Minibinder mutations against FlhE

The target is Protein FlhE from Halomonas cupida.

Target sequence: MKRTFLRLWMTGLLSAITLGSASQCLAAPGSWVANVPRLNVSSCQVDRQSAEMTAPSGQRGIIDSVSWQYRSPPGSRMTARLCLQDRCLRLDLARGTSRYFAGLPASGPFTFRFRLADGQQPVVVDSMSLIVNHR

Starting binder sequence: DEIIRIIQRRYRQLINNMRQLYQQIIEQNRRRRRDRRQDDQTRWQLRQFRRQFRRDAREFIRFIIRLLQ

The two are predicted to dock like this:
């Protein structure tokens, strides 16, 4: 079922293409995905940092966009950030896409970083995923 | 002749790149214990895959249109 559905969507999308005008560089675009282990977030003063997320097989490219996901218990109050080295994007939503890192090298390393709000009890963040789309 | 070869090369690149991303998603999720949280994460990743594929397909068509101008 899933393989048939995916094939139909891929075939149908190529057949039903819309009009476009912008030309892109002939370099081949790519994407990579990373998942990292759960993280215990226990401090309101110091960020807790996830494992590093880097491109597999030494992929080289320039970031076009990134998409992220994490999960925390409902009602958790904390600051979440996605960082490429020390350049960080504040994450207002647990899932999203951003062009904030566009133009930077796509190899990583990325980390998620979390800090508790004052008075928040420690929480576990899991299901952390990153997809990096690059050129 | 030359134009057709260029289009075929770009199409192969698109398909290969998308196949690689799909295989990365499947491989990473096969190594983990299956549960409800894992299924939700995989569904999210597949939605991102579909979005990226649509975007790349639109850019491929734009490339063809520019090439024929």
């Amino acid at each position: 079922m899933k393989r048939t559905f995916l094939r139909l969507w891929m075939t149908g999308l190529l057949s039903a293409i819309t009009l476009g005008s912008a030309s892109q560089c002939l370099a081949a675009p790519g994407s990579w995905v990373a998942n990292v282990p759960r993280l215990n977030v226990s401090s309101c003063q110091v960020d807790r940092q996830s494992a590093e997320m880097t491109a597999p097989s030494g992929q080289r490219g320039i970031i076009d966009s990134v998409s992220w996901q994490y999960r925390s218990p409902p009602g958790s109050r904390m600051t979440a950030r996605l960082c490429l080295q020390d350049r960080c994007l504040r994450l207002d939503l647990a899932r999203g896409t951003s062009r904030y890192f566009a133009g930077l090298p796509a190899s990583g390393p990325f980390t998620f970083r979390f800090r508790l709000a004052d008075g928040q009890q420690p929480v576990v963040v899991d299901s952390m995923s990153l997809i990096v789309n690059h050129r | 002749d030359e134009i057709i070869r260029i289009i075929q090369r770009r199409y192969r690149q698109l398909i290969n790149n998308m196949r690689q991303l799909y295989q990365q998603i499947i491989e990473q999720n096969r190594r983990r214990r299956r549960d409800r949280r894992q299924d939700d994460q995989t569904r999210w990743q597949l939605r991102q895959f579909r979005r990226q594929f649509r975007r790349d397909a639109r850019e491929f068509i734009r490339f063809i249109i520019r090439l024929l101008q």

All structures and binding effects here are computed predictions, not experimental results.

1. In the Tyr22Arg + Arg66Asp mutant, predicted recognition of the target is poorer. The mutations add a positive charge to binder helix 1 and reverse one on helix 2. Neither this mutant nor the starting design docks reliably, so contacts cannot explain the decline.

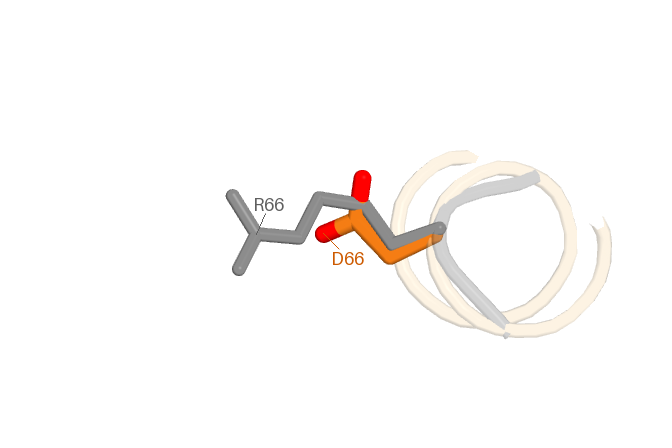
Arg66Asp, with the old binder overlaid on the new pose and no target residue near enough to draw; close-ups show old side chains in gray, new ones in orange and target residues in blue. These views use one predicted model apiece and draw its polar contacts as dashes; some don't hold up in repeat predictions, and the text doesn't count them.

2. Following Asn17Leu + Asp40Trp, the complex shows impaired binding in the model. A polar residue on each binder helix becomes hydrophobic, but the placement stays too uncertain to interpret.

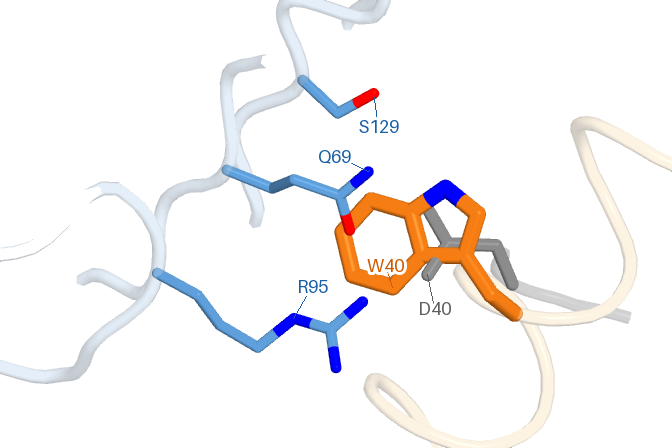
Asp40Trp near target Gln69, Arg95 and Ser129, with the old binder overlaid.

3. For Arg47Glu, the predicted binding verdict is neutral. This charge reversal on helix 2 still yields no dependable binding mode, and the starting sequence remains the best design so far.

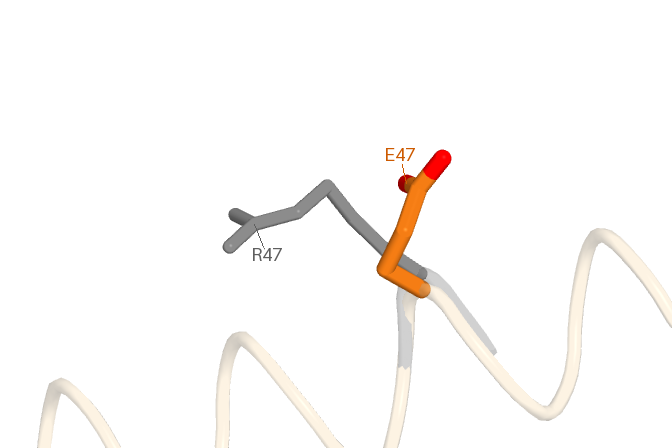
Arg47Glu, with the old binder overlaid and no target residue near enough to draw.

4. The computed effect of Leu21Phe + Arg34Gly is strongly favorable for binding. A defined pose emerges, with Phe21 on binder helix 1 resting against target strand residues Ser31, Trp32, Val33 and Ile131. A broad aromatic ring plausibly suits this largely nonpolar patch. Gly34, in the binder's loop, makes no lasting contact but could help the chain turn, so the credit cannot be divided. Both mutations are carried forward.

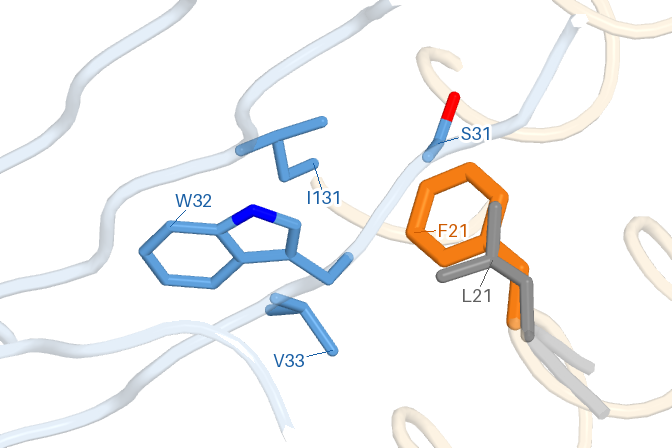
Leu21Phe with target Ser31, Trp32, Val33 and Ile131.

5. In the Asp56Asn mutant, predicted recognition is better. On binder helix 2, Asp56 only grazes target Pro29, whereas Asn56 packs against it; a neutral amide is probably easier to place beside proline than a charge. The binder repositions, and its Arg10 and Gln41 gain hydrogen bonds to the target backbone at Ala27 and Ser127, respectively. This becomes the best design so far.

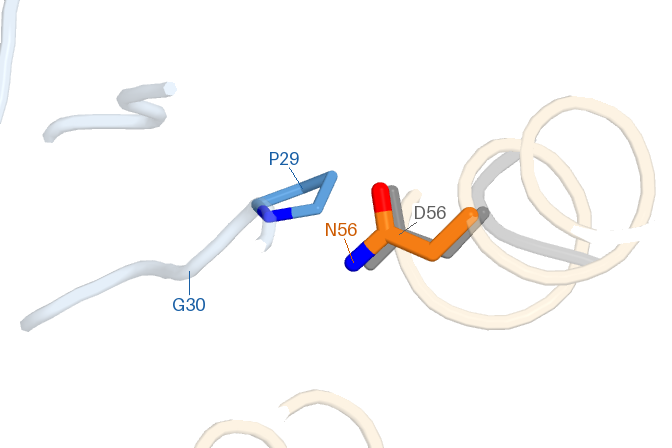
Asp56Asn with target Pro29 and Gly30.

6. Following Asp1Ser + Gln41Thr + Gln48Val, modelled binding improves. Binder position 1 has no stable contact either way. On helix 2, Gln41 hydrogen-bonds to target Asn35, Ser127 and Ser129, while the shorter Thr41 bonds to target Gln69 instead. Val48 keeps Gln48's packing on target Ile131 and adds Ser67, suggesting that a compact nonpolar group fits this strand surface. Binder Arg51 gains hydrogen bonds to target Ser67 and Thr97, although binder Trp44 leaves target Ser129. All three mutations are kept, their separate contributions unknown.

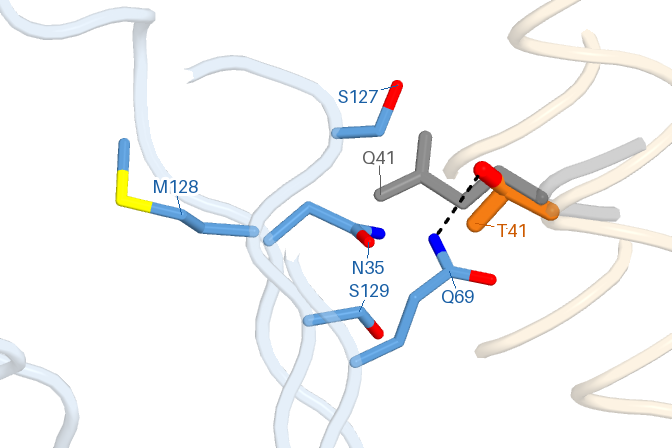
Gln41Thr with target Asn35, Gln69, Ser127, Met128 and Ser129.

7. For Arg37Asp + Gln52Phe, both on helix 2, the predicted verdict is strongly unfavorable. Binder Arg37 forms a salt bridge with target Asp126 but lies against the like-charged target Arg71. Asp37 pairs with Arg71 instead, while binder Asp40 loses its own bridge to that residue, so the acids may compete. Phe52 adds target Ile131 to Gln52's contact with target Asn133, but binder Gln45 comes off target Val33. The new contacts seem to come at the expense of existing ones.

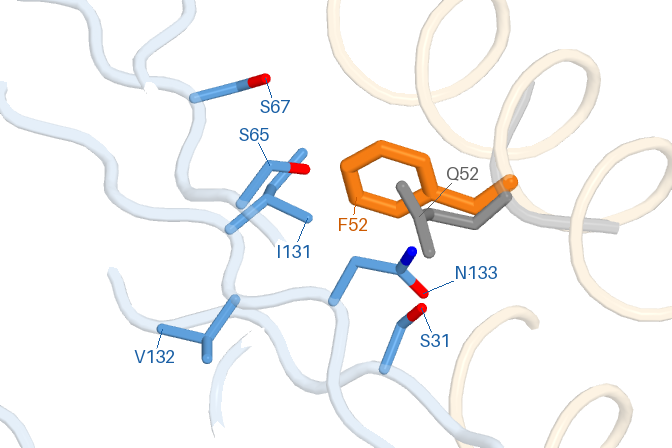
Gln52Phe with target Ser31, Ser65, Ser67, Ile131, Val132 and Asn133, with the old binder overlaid.

8. The effect of Asn17Asp + Arg51His on predicted binding is very unfavorable. Asn17, on binder helix 1, hydrogen-bonds to the backbone of target Ala28 and Pro29. Asp17 still packs on target Pro29 and Gly30 but loses those bonds, as expected of a carboxylate that cannot donate to carbonyls. His51 drops Arg51's bonds to target Ser67 and Thr97. The pose moves, separating binder Arg10 from target Leu26 and Ala28, and binder Phe21 from target Trp32.

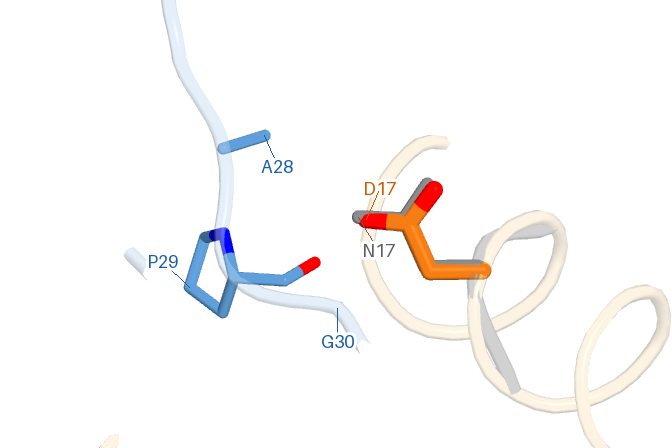
Asn17Asp with target Ala28, Pro29 and Gly30, with the old binder overlaid.

9. In the Arg37Tyr + Gln52His mutant, computed recognition is poorer. Binder Tyr37 still lies against target Arg71, shedding both the repulsion and the bridge to target Asp126. His52 touches target Asn133 as Gln52 does. Farther off, binder Arg32 gains contact with target Asn35, while binder Arg10 and Asn17 lose backbone bonds to target Leu26 and Ala28. That loosening may matter, though the local contacts do not explain it.

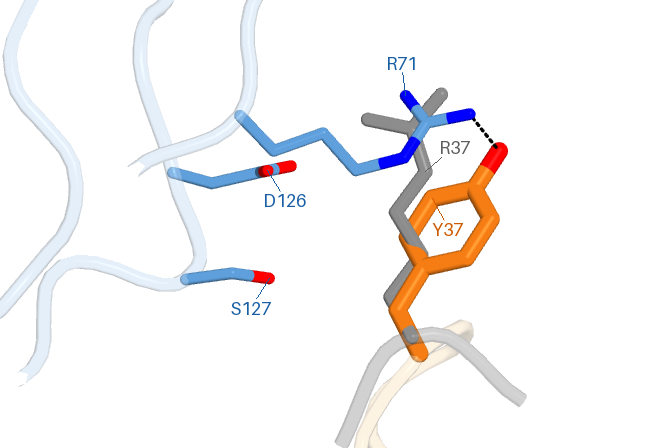
Arg37Tyr with target Arg71, Asp126 and Ser127, with the old binder overlaid.

10. Following Phe21Trp + Gln28Glu on helix 1, predicted binding is severely impaired. Binder Trp21 retains target Ser31, Val33 and Ile131 but loses Trp32, perhaps because the larger ring fits poorly. Binder Gln28 hydrogen-bonds to target Asn35 and the Val33 backbone, whereas Glu28, lacking an amide donor, only brushes Asn35. The binder shifts, and its Arg10 and Asn17 again lose bonds to the target loop. Either mutation could be responsible.

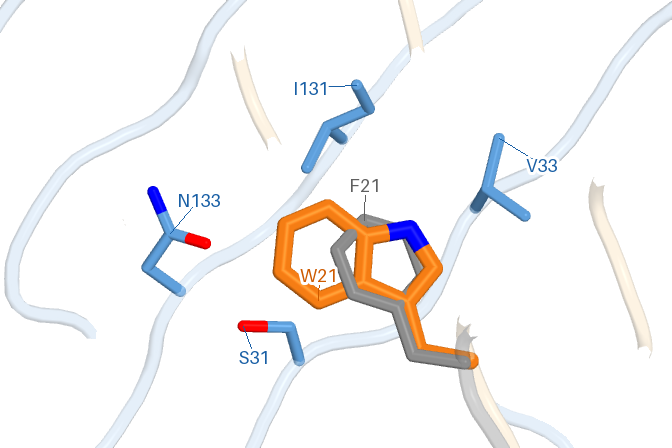
Phe21Trp with target Ser31, Val33, Ile131 and Asn133, with the old binder overlaid.

11. For Leu14Trp + Gln45Ser, the modelled binding verdict is strongly unfavorable. Trp14 on binder helix 1 only skims target Ala28 and Pro29, just as Leu14 does. On helix 2, Gln45 packs on target Val33 and Ile131 and hydrogen-bonds to target Asn35 and Ser129; Ser45 keeps only a faint touch on Ile131. Lost reach is the likelier cause, although the added bulk may contribute to the accompanying change in pose.

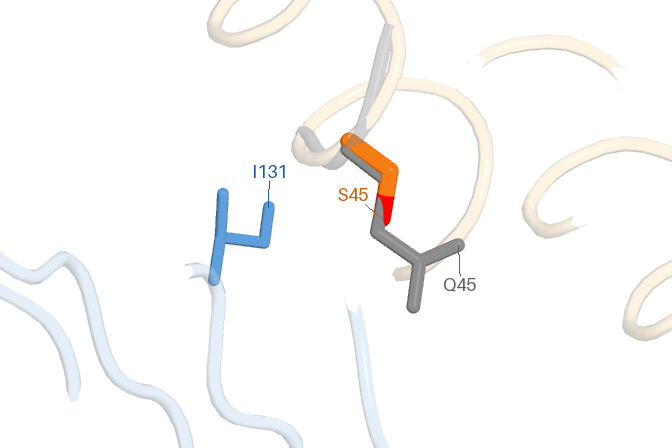
Gln45Ser with target Ile131, with the old binder overlaid.

12. Phe21Ser has a large unfavorable effect on predicted binding. Binder Ser21 hydrogen-bonds to target Ser31 but gives up the ring's packing across target Ser31, Trp32, Val33 and Ile131. The binder resettles, with its Leu14, Met18 and Ile25 finding new contacts that do not make up the loss. This single mutation supports Phe21 as a hydrophobic anchor.

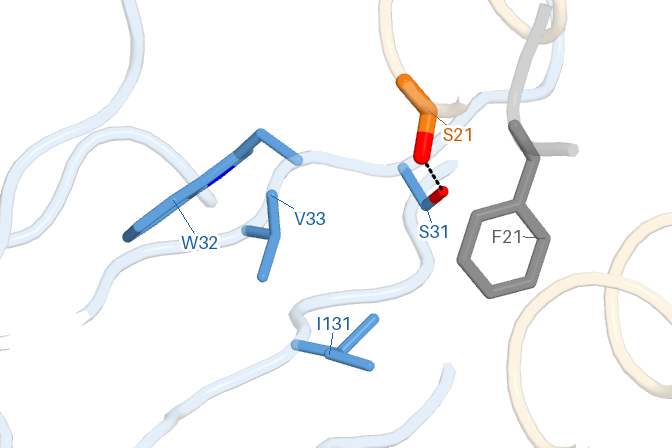
Phe21Ser with target Ser31, Trp32, Val33 and Ile131.

13. In the Ile25Leu + Gln28Lys mutant, predicted recognition is poorer. On binder helix 1, Leu25 meets target Val33 more fully than Ile25 does. Lys28 also packs there, but without Gln28's bonds to target Val33 and Asn35. Binder Phe21 and Gln45 lose contact with target Trp32 and Val33, respectively. Together with mutant 10, this suggests that position 28 prefers an amide, which both donates and accepts hydrogen bonds.

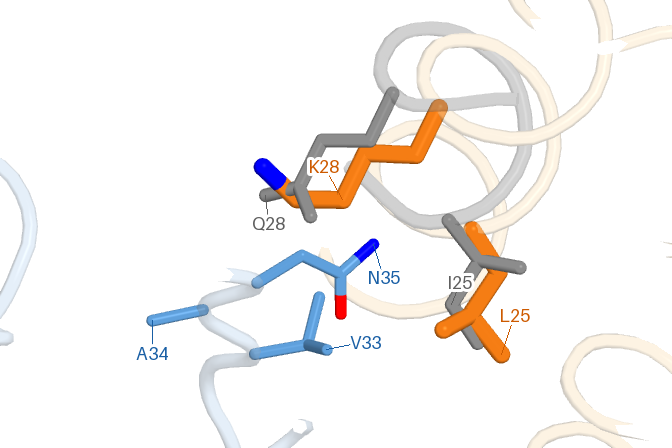
Ile25Leu + Gln28Lys with target Val33, Ala34 and Asn35.

14. Following Asn17Gly + Gln24Arg on helix 1, computed binding is impaired. Gly17 abandons binder Asn17's contacts with the target loop, and glycine may also weaken the helix. Binder Gln24 packs on target Trp32 and bonds to the Val33 backbone, while the longer Arg24 lies against target Pro56 instead. Binder Arg10 and Phe21 lose contacts too. Removing two backbone-binding amides plausibly accounts for the decline.

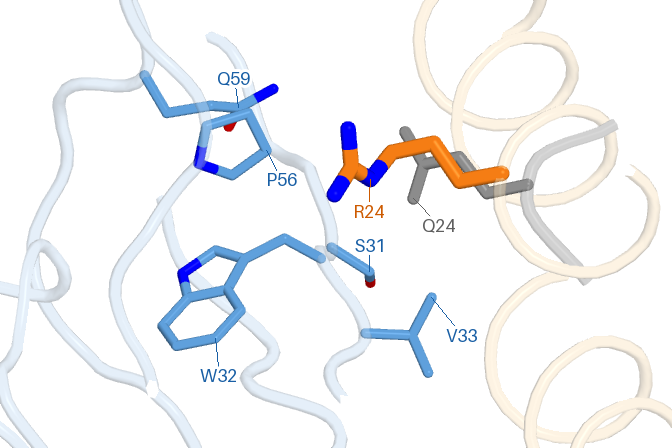
Gln24Arg with target Ser31, Trp32, Val33, Pro56 and Gln59.

15. For Arg37Tyr + Arg51Met, the predicted verdict is neutral. Binder Tyr37 again stays against target Arg71 without bridging to Asp126, and Met51 forfeits Arg51's bonds to target Ser67 and Thr97. Binder Arg32 gains a hydrogen bond to target Asn35. Unless the effects cancel, neither replaced arginine is essential, which points toward Gln52His in mutant 9 and Asn17Asp in mutant 8. The best design so far stands.

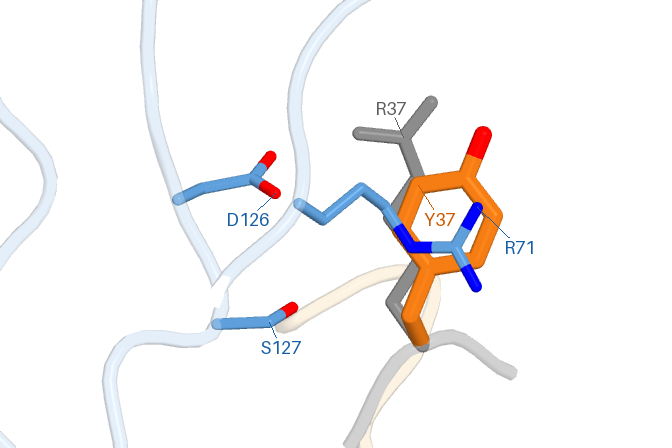
Arg37Tyr with target Arg71, Asp126 and Ser127.

16. The modelled effect of Arg37Gln + Thr41Val is neutral for binding. Binder Gln37 keeps contact with target Arg71, losing both the repulsion and the bridge to target Asp126. Val41 exchanges Thr41's hydrogen bond to target Gln69 for packing on target Ser127. Binder Asp40 and Val48 lose contact with target Arg71 and Ser67, respectively. This end of helix 2 appears tolerant, and neither mutation is retained.

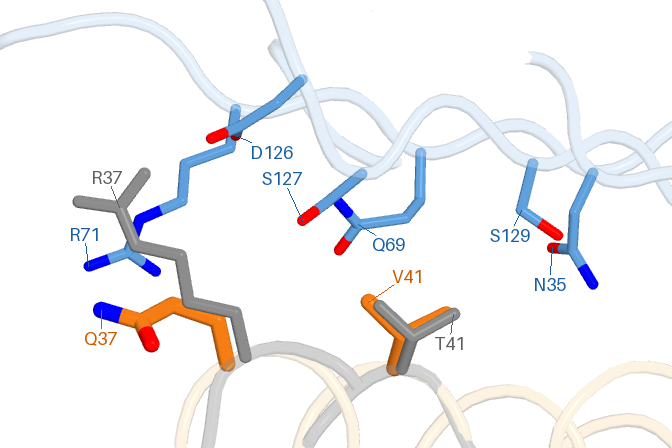
Arg37Gln + Thr41Val with target Asn35, Gln69, Arg71, Asp126, Ser127 and Ser129.

The best design overall is mutant 6, which carries Asp1Ser + Leu21Phe + Arg34Gly + Gln41Thr + Gln48Val + Asp56Asn. It has a confidently modelled interface and is predicted to bind far better than the start.

Final binder sequence: SEIIRIIQRRYRQLINNMRQFYQQIIEQNRRRRGDRRQDDTTRWQLRVFRRQFRRNAREFIRFIIRLLQ

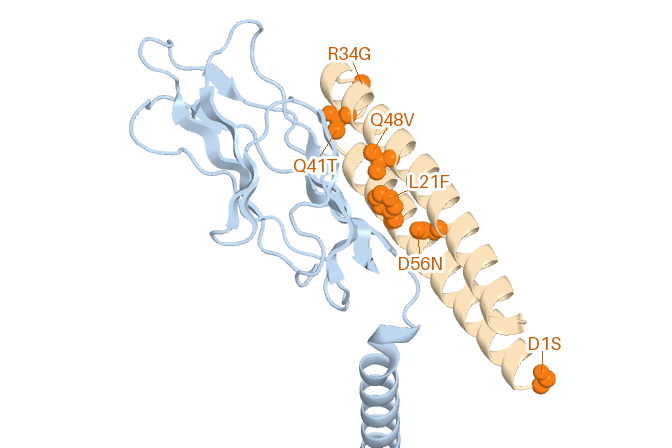
The final complex, with the target in pale blue, the binder in pale orange and side chains that differ from the start as orange spheres.

The predictions favor a hydrophobic center surrounded by neutral amides. On binder helix 1, the clearest preference is phenylalanine at 21, covering target Ser31, Trp32, Val33 and Ile131. Binder Arg10 and Asn17 hold the backbone of the target's Leu26–Pro29 stretch, and binder Gln24 and Gln28 hold that of target Val33. On helix 2, Gln45 supplies reach and hydrogen bonds, Val48 offers compact packing, and asparagine is preferred to aspartate at 56. Binder Trp44 spreads over the target's strands and binder Asp40 pairs with target Arg71 and Arg95, though neither is mutated in the docked design.

Binder positions 37, 41 and 51 appear more flexible. The predictions argue against a small polar residue at 21 and, less firmly because the mutations come in pairs, against tryptophan at 21, charges replacing the amides at 17, 24 or 28, glycine at 17, a short side chain at 45, and aromatic rings at 52.